Tuning a minibinder against a RidA family protein

The target is a RidA family protein from Pseudomonadota: MTRRHHETGRPWEKSCGYSRAVRVGPYAETALCSPCGPDGAVLHPGDVYRQTLACLDLVKEALEGVGMTLADVVKTRIYVADPTHWEESGRAHGEVFSEIRPALGWVYMTGFFAPGITVEVEATAFRQE

The starting minibinder is: GMATFYFLDEKGESVAEPLESDASIEEIKAIAKELEEENDTPVWAYSEDDEKMYAASDDFYYN

Predicted complex (target, then binder):
């Protein structure tokens, strides 16, 4: 099976030794995606809905970097520090995935490393045939 | 034009007065970097007009 990596050139990829996405044959994993723009700035600080959409844009880009699309996603994990944020993150997720409907899990965690981040998202993809 | 910038610590609390300025983001990040040194803590600059949070240190690149 062919192994592919997608890297964006961000410094943490080098220093922490990780890729934005890794694909092995039909199987791929994305890194945990933060709601950040191309310059690394946190977008829409405090806005769970818009931040979830921003995270999903990065998930989509990560998968495209290894030749996949959101249609290949079988599992998403949504990370939030505030349990009440499940509703707005779920609304954003539902808008993107209404047709694809991957398995979804929320992970409730202590917090994020920058102020204003409310959510991060990762995805697992598998393309048959 | 003029934009409003807030300088925040890791808890989102202000470490300086808000600044109204037409300075570039690079200039704003330099101010935030000085505030990191003065307060011995990481600092972010929040651009109200852009709805973006910029880390003063380049070491805070996100996933």
């Amino acid at each position: 099976m062919t192994r592919r990596h997608h890297e964006t050139g961000r410094p943490w990829e080098k220093s922490c030794g990780y890729s934005r996405a890794v694909r092995v044959g039909p199987y791929a994993e994305t890194a945990l995606c933060s709601p950040c723009g191309p310059d690394g700035a946190v977008l829409h600080p405090g806005d769970v809905y818009r931040q979830t959409l921003a995270c999903l844009d990065l998930v989509k880009e990560a998968l495209e970097g290894v030749g996949m699309t959101l249609a290949d996603v079988v599992k998403t994990r949504i990370y939030v520090a505030d349990p009440t944020h499940w509703e707005e993150s779920g609304r954003a997720h539902g808008e993107v995935f209404s047709e694809i409907r991957p398995a979804l899990g929320w992970v409730y965690m202590t917090g994020f490393f920058a102020p204003g981040i409310t959510v991060e998202v990762e995805a697992t993809a598998f393309r048959q045939e | 034009g003029m934009a409003t910038f807030y300088f925040l610590d890791e808890k989102g609390e202000s470490v300086a007065e808000p600044l109204e300025s037409d300075a570039s983001i690079e200039e704003i990040k330099a101010i935030a970097k000085e505030l990191e040194e003065e307060n011995d803590t990481p600092v972010w600059a929040y651009s109200e007009d852009d709805e973006k949070m910029y880390a003063a240190s380049d070491d805070f690149y996100y996933n």

All structures and binding outcomes here are computed predictions, not laboratory measurements.

Changing Glu51 to Gly and Asn63 to Gln likely makes the binder looser than the starting design in predicted binding. Originally, binder Glu51 forms a backbone hydrogen bond with target His44 and a salt bridge with Arg50, while binder Asn63 hydrogen-bonds to target Tyr18, Leu32 and Ser34. The candidate has no reliable bound structure, and the two effects cannot be separated. The starting sequence remains the working design.

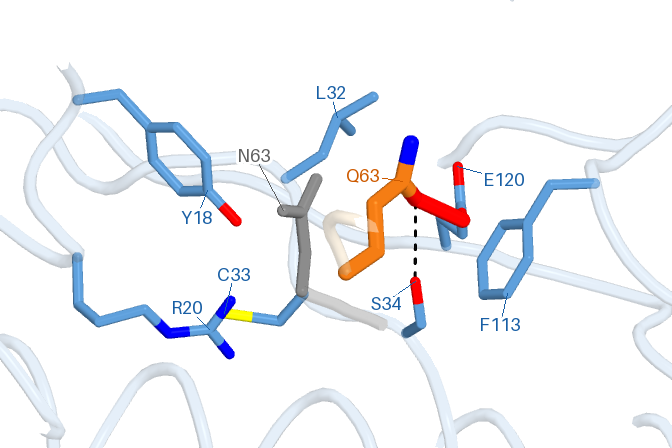
Asn63 to Gln, with the old side chain gray, the new one orange and target residues, including Tyr18, Leu32 and Ser34, blue. The close-ups each come from a single predicted structure, whose polar contacts are dashed; the discussion ignores those that don't recur across predictions.

With Met53 to Ala and Tyr54 to Phe, the binder is predicted to rank far below the working design. Both sit on its fourth strand, where Met53 nestles among target Val42, Pro45 and Pro115, and Tyr54 leans on target Ala41. Alanine removes most of a hydrophobic side chain and phenylalanine removes a hydroxyl. The modelled complex is too uncertain to show which matters, and neither is kept.

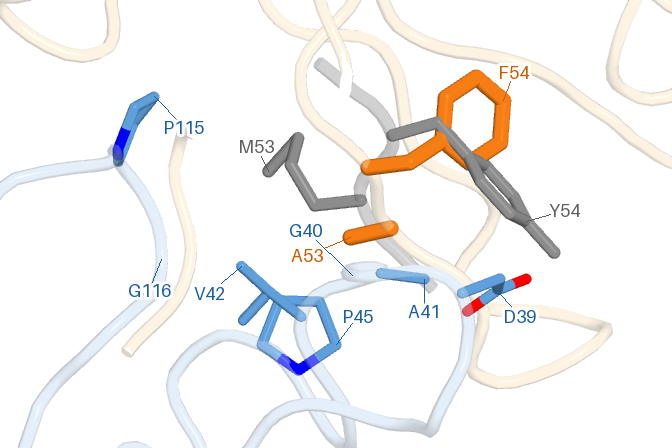
Met53 to Ala and Tyr54 to Phe, near target Ala41, Val42, Pro45 and Pro115.

Consider Glu51 to Asp, which improves predicted binding. This fourth-strand residue keeps its backbone hydrogen bond to target His44 and trades the Arg50 salt bridge for a side-chain hydrogen bond to His44. The shorter acid may be better placed to anchor the strand, even though binder Tyr61 and Tyr62 lose some packing. Asp51 enters the working design.

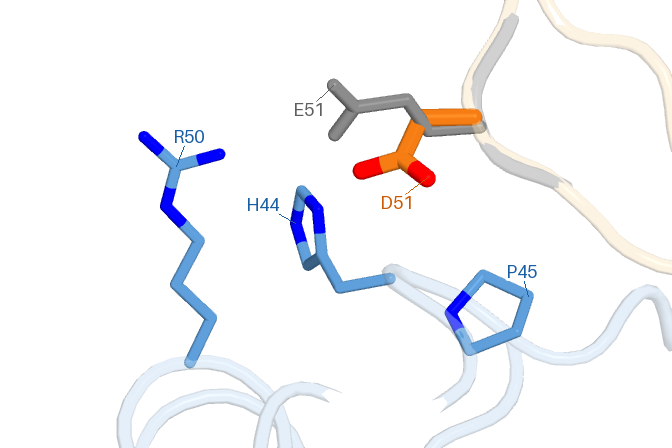
Glu51 to Asp, beside target His44, Pro45 and Arg50.

In the Tyr61 to Trp candidate, the modelled interaction with the target is preserved. Either ring at this loop position rests against target Trp12, so the extra bulk seems to add little. A backbone hydrogen bond appears between binder Asn63 and target Ser34 without clear benefit, and Tyr61 stays.

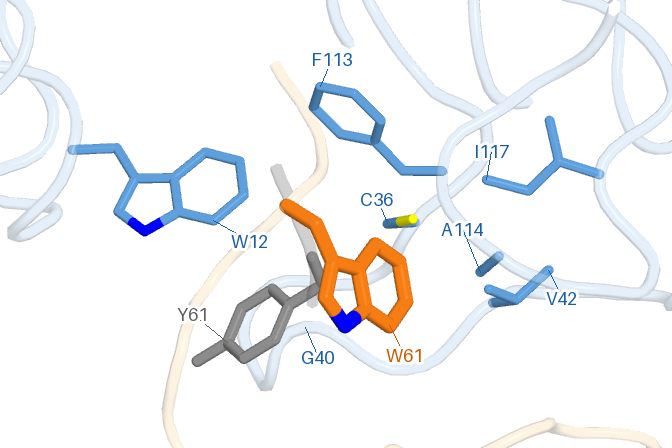
Tyr61 to Trp, with target residues including Trp12 and Phe113.

The short version for Tyr54 to Asn: much worse predicted binding. The aromatic ring that covered target Ala41 gives way to a small polar amide, and the binder can no longer be placed with confidence. Lost packing is a plausible cause, as is asparagine's low preference for strands. Tyr54 stays.

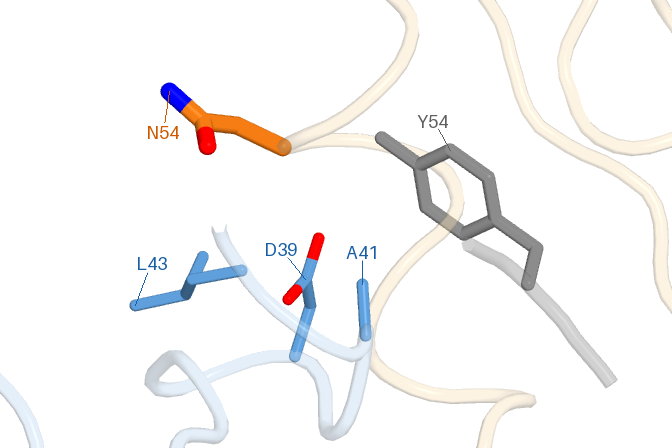
Tyr54 to Asn, overlaid on the earlier design's pose near target Asp39, Ala41 and Leu43.

Swapped into the working design, Lys52 to Gly and Asp59 to Ser sharply impair computed binding. Binder Lys52 lies against target Ala41 and Leu43, whereas loop residue Asp59 only grazes target Trp12. Glycine would remove that packing and could loosen the fourth strand, but the changes come together and yield no dependable complex. Both are dropped.

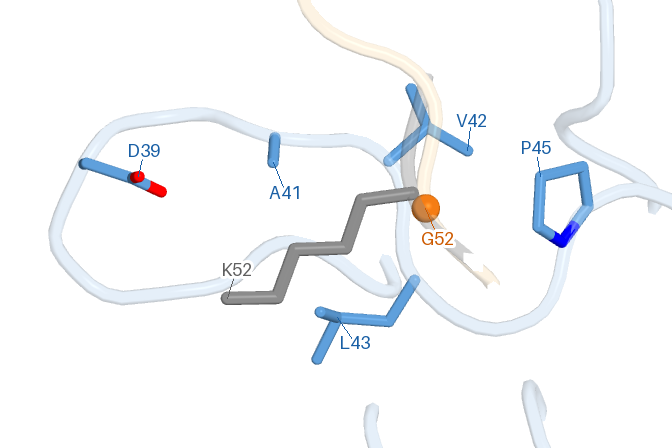
Lys52 to Gly, near target Asp39, Ala41 and Leu43.

Changing Glu10 to Asp is expected to make the binder neither tighter nor looser. From this binder loop, either acid just brushes target Pro115, so shortening it presumably costs little. The backbone bond from binder Asn63 to target Ser34 appears here too, and the working design stands.

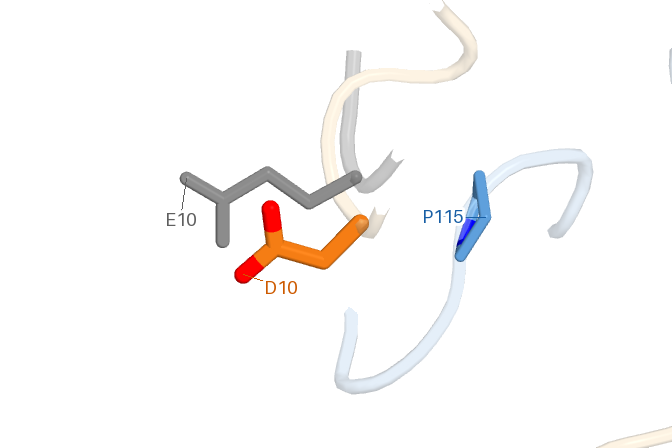
Glu10 to Asp, beside target Pro115.

With Asp51 to Gln and Asp58 to Trp, the binder falls far below the working design in predicted binding. Glutamine replaces the short acid that hydrogen-bonds to target His44, and tryptophan adds bulk to a loop position that hardly reaches target Trp12. No clear binding arrangement emerges. Either change could be responsible, and neither is carried forward.

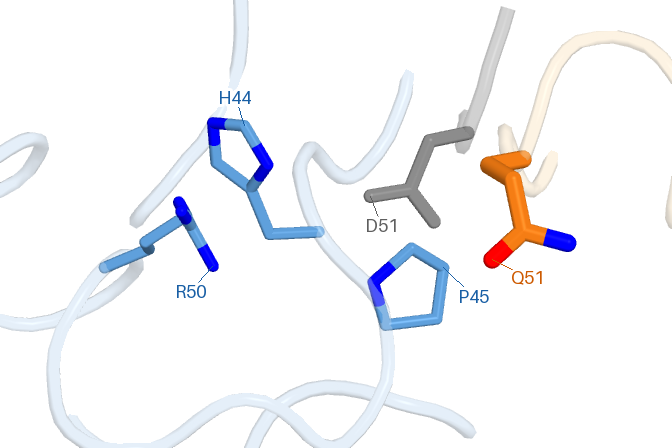
Asp51 to Gln, with target His44, Pro45 and Arg50.

Consider Asp58 to Val, which worsens predicted binding. The aspartate has only glancing contact with target Trp12, and valine makes no lasting contact, so the interface offers little explanation. The binder's loop may itself prefer a small polar residue. Asp58 stays.

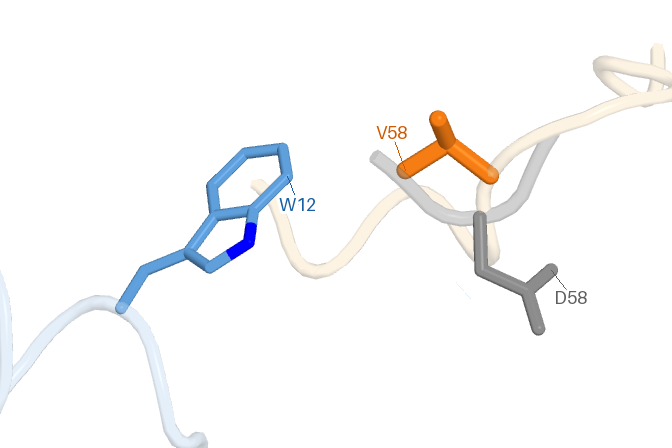
Asp58 to Val, near target Trp12.

In the Tyr54 to Ile candidate, the modelled interaction is weakened. Isoleucine does not maintain tyrosine's contact with target Ala41. It is hydrophobic and well suited to strands, which may explain why it costs less than asparagine, but it seems to lack the ring's reach. Tyr54 is retained.

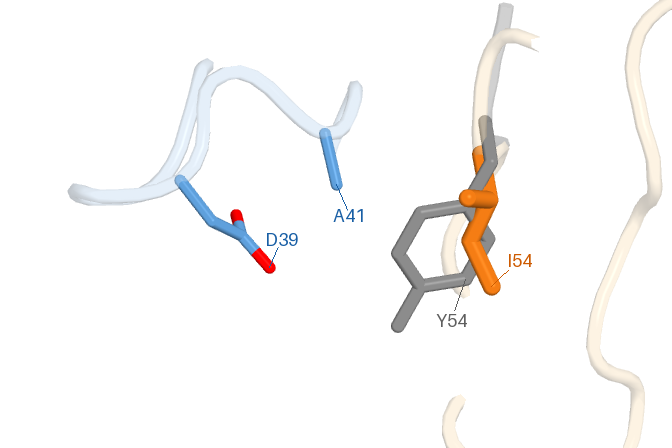
Tyr54 to Ile, beside target Asp39 and Ala41.

For Asp9 to Glu with Asp51 to Arg, the forecast is much worse binding. Binder Asp9, in a loop, only skims target Pro115, while Asp51 bonds to target His44. Arginine brings a long, positive side chain near target Arg50, where repulsion is plausible. With paired changes and no trustworthy complex, that remains an inference, and both are discarded.

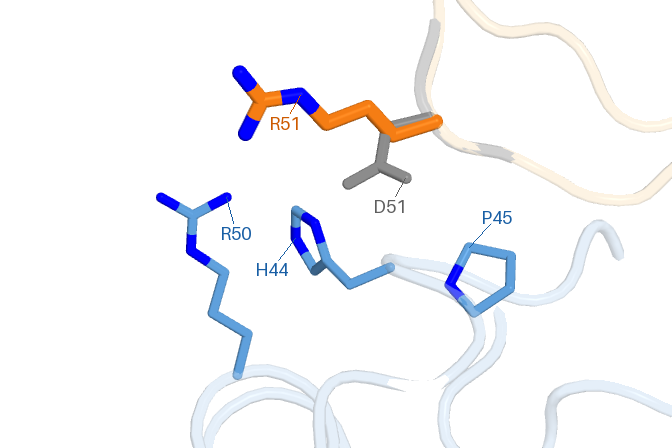
Asp51 to Arg, overlaid on the earlier design's pose near target His44, Pro45 and Arg50.

Swapped into the working design, Tyr46 to Phe leaves computed binding about the same. Both rings reach from the binder's third strand onto target Pro45, which suggests that the ring supplies the contact and the hydroxyl is dispensable. Tyr46 stays.

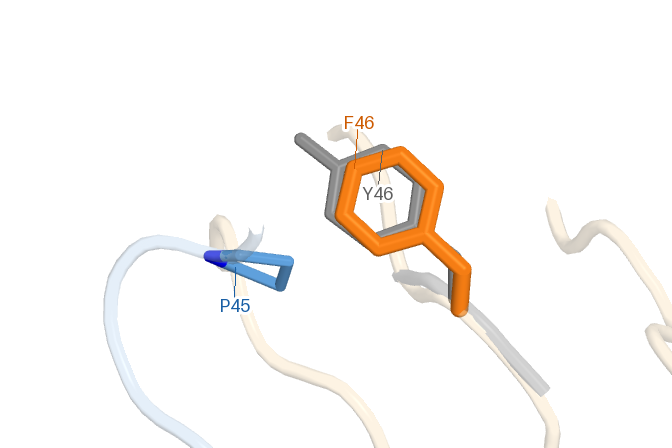
Tyr46 to Phe, beside target Pro45.

Changing Tyr62 to Met is predicted to leave the binder about as tight as before. At this loop position, methionine sits against target Phe113 just as tyrosine does, so a flexible hydrophobic chain can apparently stand in for the ring. The working design keeps Tyr62.

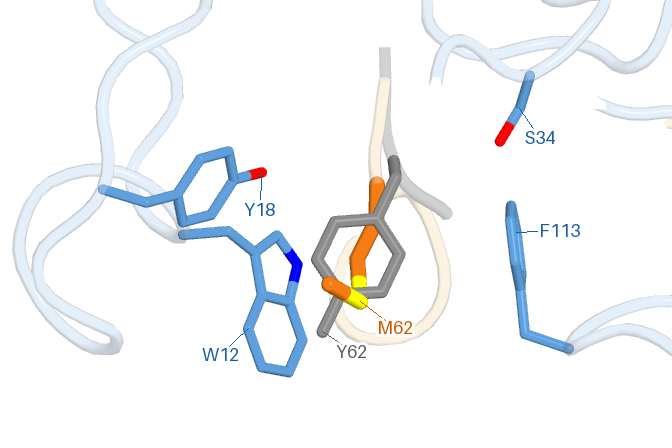
Tyr62 to Met, with target Trp12, Tyr18, Ser34 and Phe113.

With Glu10 to Ile and Tyr61 to Phe, the binder is predicted to rank above the working design. Where Glu10 scarcely met target Pro115, Ile10 settles against Ala114. Binder Phe61 keeps the contact with target Trp12 and adds Phe113, and binder Asn63 gains the backbone bond to target Ser34. Both changes bring less polar side chains to a hydrophobic surface, a likely source of the gain, though this candidate cannot divide the credit. Both are carried forward.

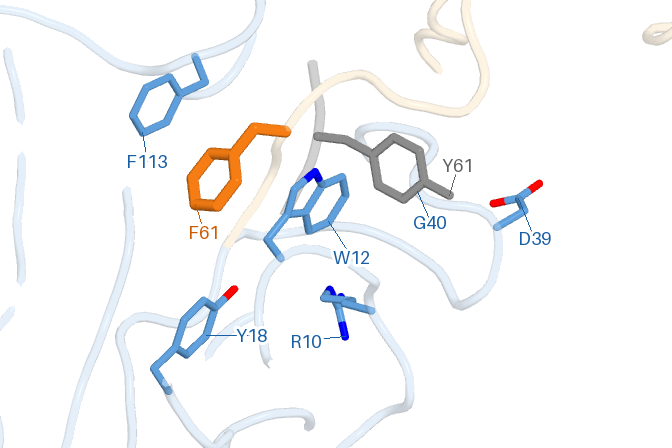
Tyr61 to Phe, with target residues including Trp12, Tyr18 and Phe113.

Consider Phe60 to His, which improves modelled binding. In this binder loop, phenylalanine lies at the fringe of target Trp12 and Phe113, and histidine only grazes Trp12, so direct contacts do not explain the result. Binder Ile10 now also reaches target Phe113, hinting at an indirect adjustment. His60 joins the working design.

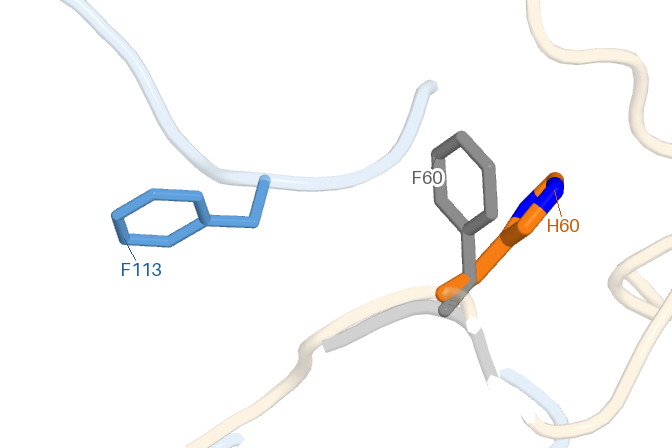
Phe60 to His, near target Phe113.

In the candidate combining Phe61 to Tyr and Asn63 to Gln, the predicted interaction is greatly weakened. Binder Asn63 had fitted against target Leu32 and hydrogen-bonded to Ser34 and Glu120, but the longer glutamine lies against target Arg10 and Arg20 instead. Binder Tyr61 loses Phe113 and hardly meets Trp12, while binder Tyr62 leaves target Arg10, Cys36 and Gly40 for Phe113. The binder's tail appears to shift out of place, and neither change is kept.

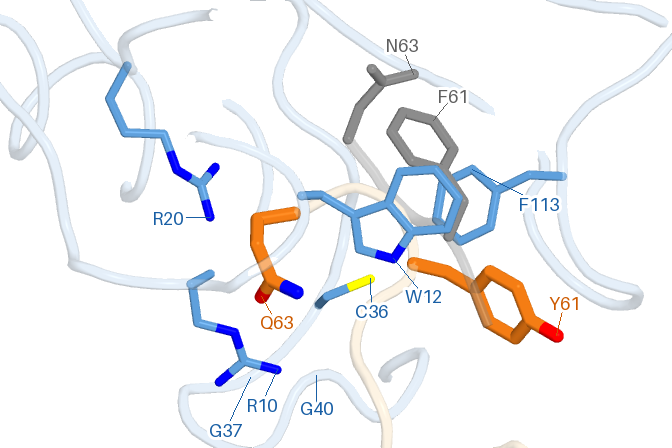
Asn63 to Gln and Phe61 to Tyr, near target Arg10, Trp12, Arg20 and Phe113.

The short version for Phe61 to Tyr alone: worse predicted binding. Tyrosine still touches target Trp12 and Phe113 and adds Tyr18. Binder Tyr62, however, loses Trp12, and Asn63 exchanges target Glu120 for Tyr18. A new salt bridge from binder Lys52 to target Asp39 does not make up the difference. The hydroxyl may disturb the neighboring tail residues, so Phe61 stays. The larger loss in the previous candidate suggests that Gln63 adds harm of its own.

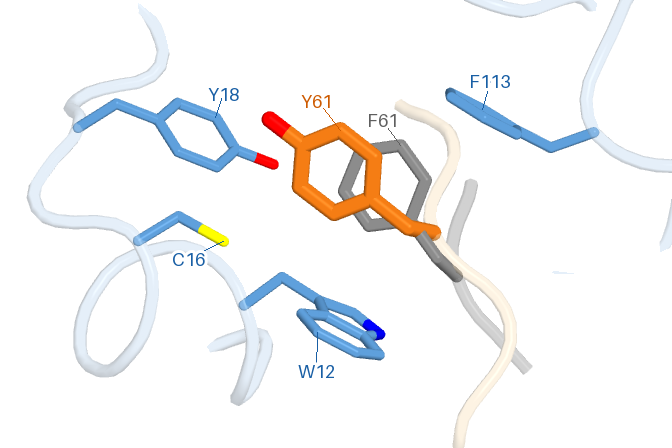
Phe61 to Tyr, with target Trp12, Cys16, Tyr18 and Phe113.

Swapped into the working design, Trp44 to Val severely impairs computed binding. Binder Trp44, on the third strand, spreads its broad ring over target Ala114 and Pro115. Valine is probably too small to cover that surface, and the candidate finds no convincing position on the target. Trp44 stays.

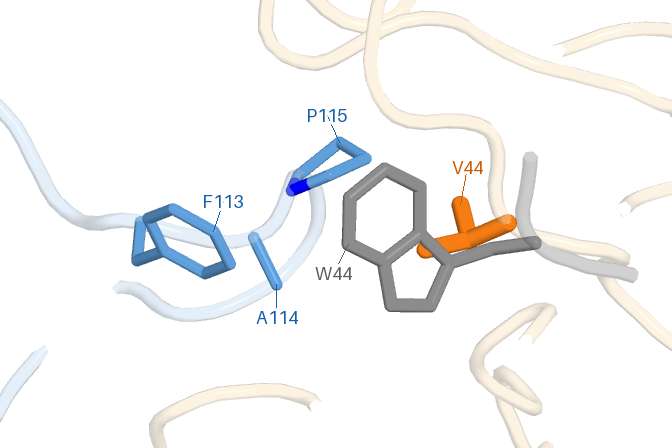
Trp44 to Val, beside target Phe113, Ala114 and Pro115.

Changing Met53 to Ser is expected to make the binder neither tighter nor looser. Serine gives up the packing against target Val42, Pro45 and Pro115 but keeps the backbone hydrogen bond to Val42, which may be what counts here. Lost methionine packing alone is therefore an unlikely explanation for the earlier result with Ala53 and Phe54. Met53 stays.

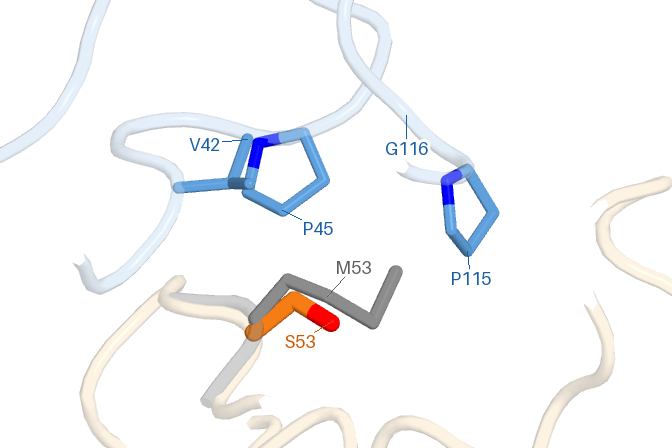
Met53 to Ser, with target Val42, Pro45, Pro115 and Gly116.

The best design carries Glu10 to Ile, Glu51 to Asp, Phe60 to His and Tyr61 to Phe. Its predicted binding is far better than that of the starting design, and its interface is modelled with confidence.

Its sequence is: GMATFYFLDIKGESVAEPLESDASIEEIKAIAKELEEENDTPVWAYSEDDDKMYAASDDHFYN

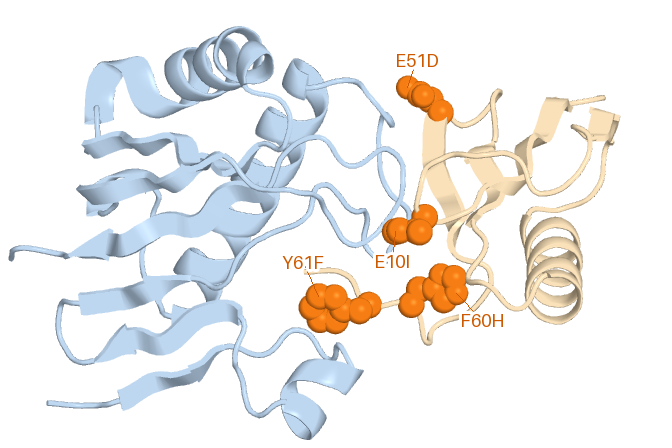
The whole final complex, with the target pale blue, the binder pale orange and side chains that differ from the start as orange spheres.

The predictions favor a binder whose fourth strand pairs with target Val42 and His44 through backbone hydrogen bonds. Along that strand, they prefer a short acid at position 51 to bond with His44 and tyrosine at 54 to cover target Ala41. Lysine at 52 seems worth keeping, though it is changed only as part of a pair, while position 53 accepts either methionine or serine.

Around the strand, they favor hydrophobic cover: a broad ring at binder position 44 over target Ala114 and Pro115, tyrosine or phenylalanine at 46 over Pro45, and phenylalanine at 61 against Trp12 and Phe113. Isoleucine at 10 fits this pattern, although its contribution is never isolated. In the binder's tail, the preferences are histidine over phenylalanine at 60, tyrosine or methionine at 62, and asparagine at 63 to hydrogen-bond with target Ser34 and Glu120.

The changes to avoid, by these predictions, are shrinking Trp44, removing the ring at 54, putting valine in place of Asp58 and adding a hydroxyl to Phe61. Paired changes also counsel against lengthening Asn63, placing glycine in the fourth strand or giving up the acid at 51.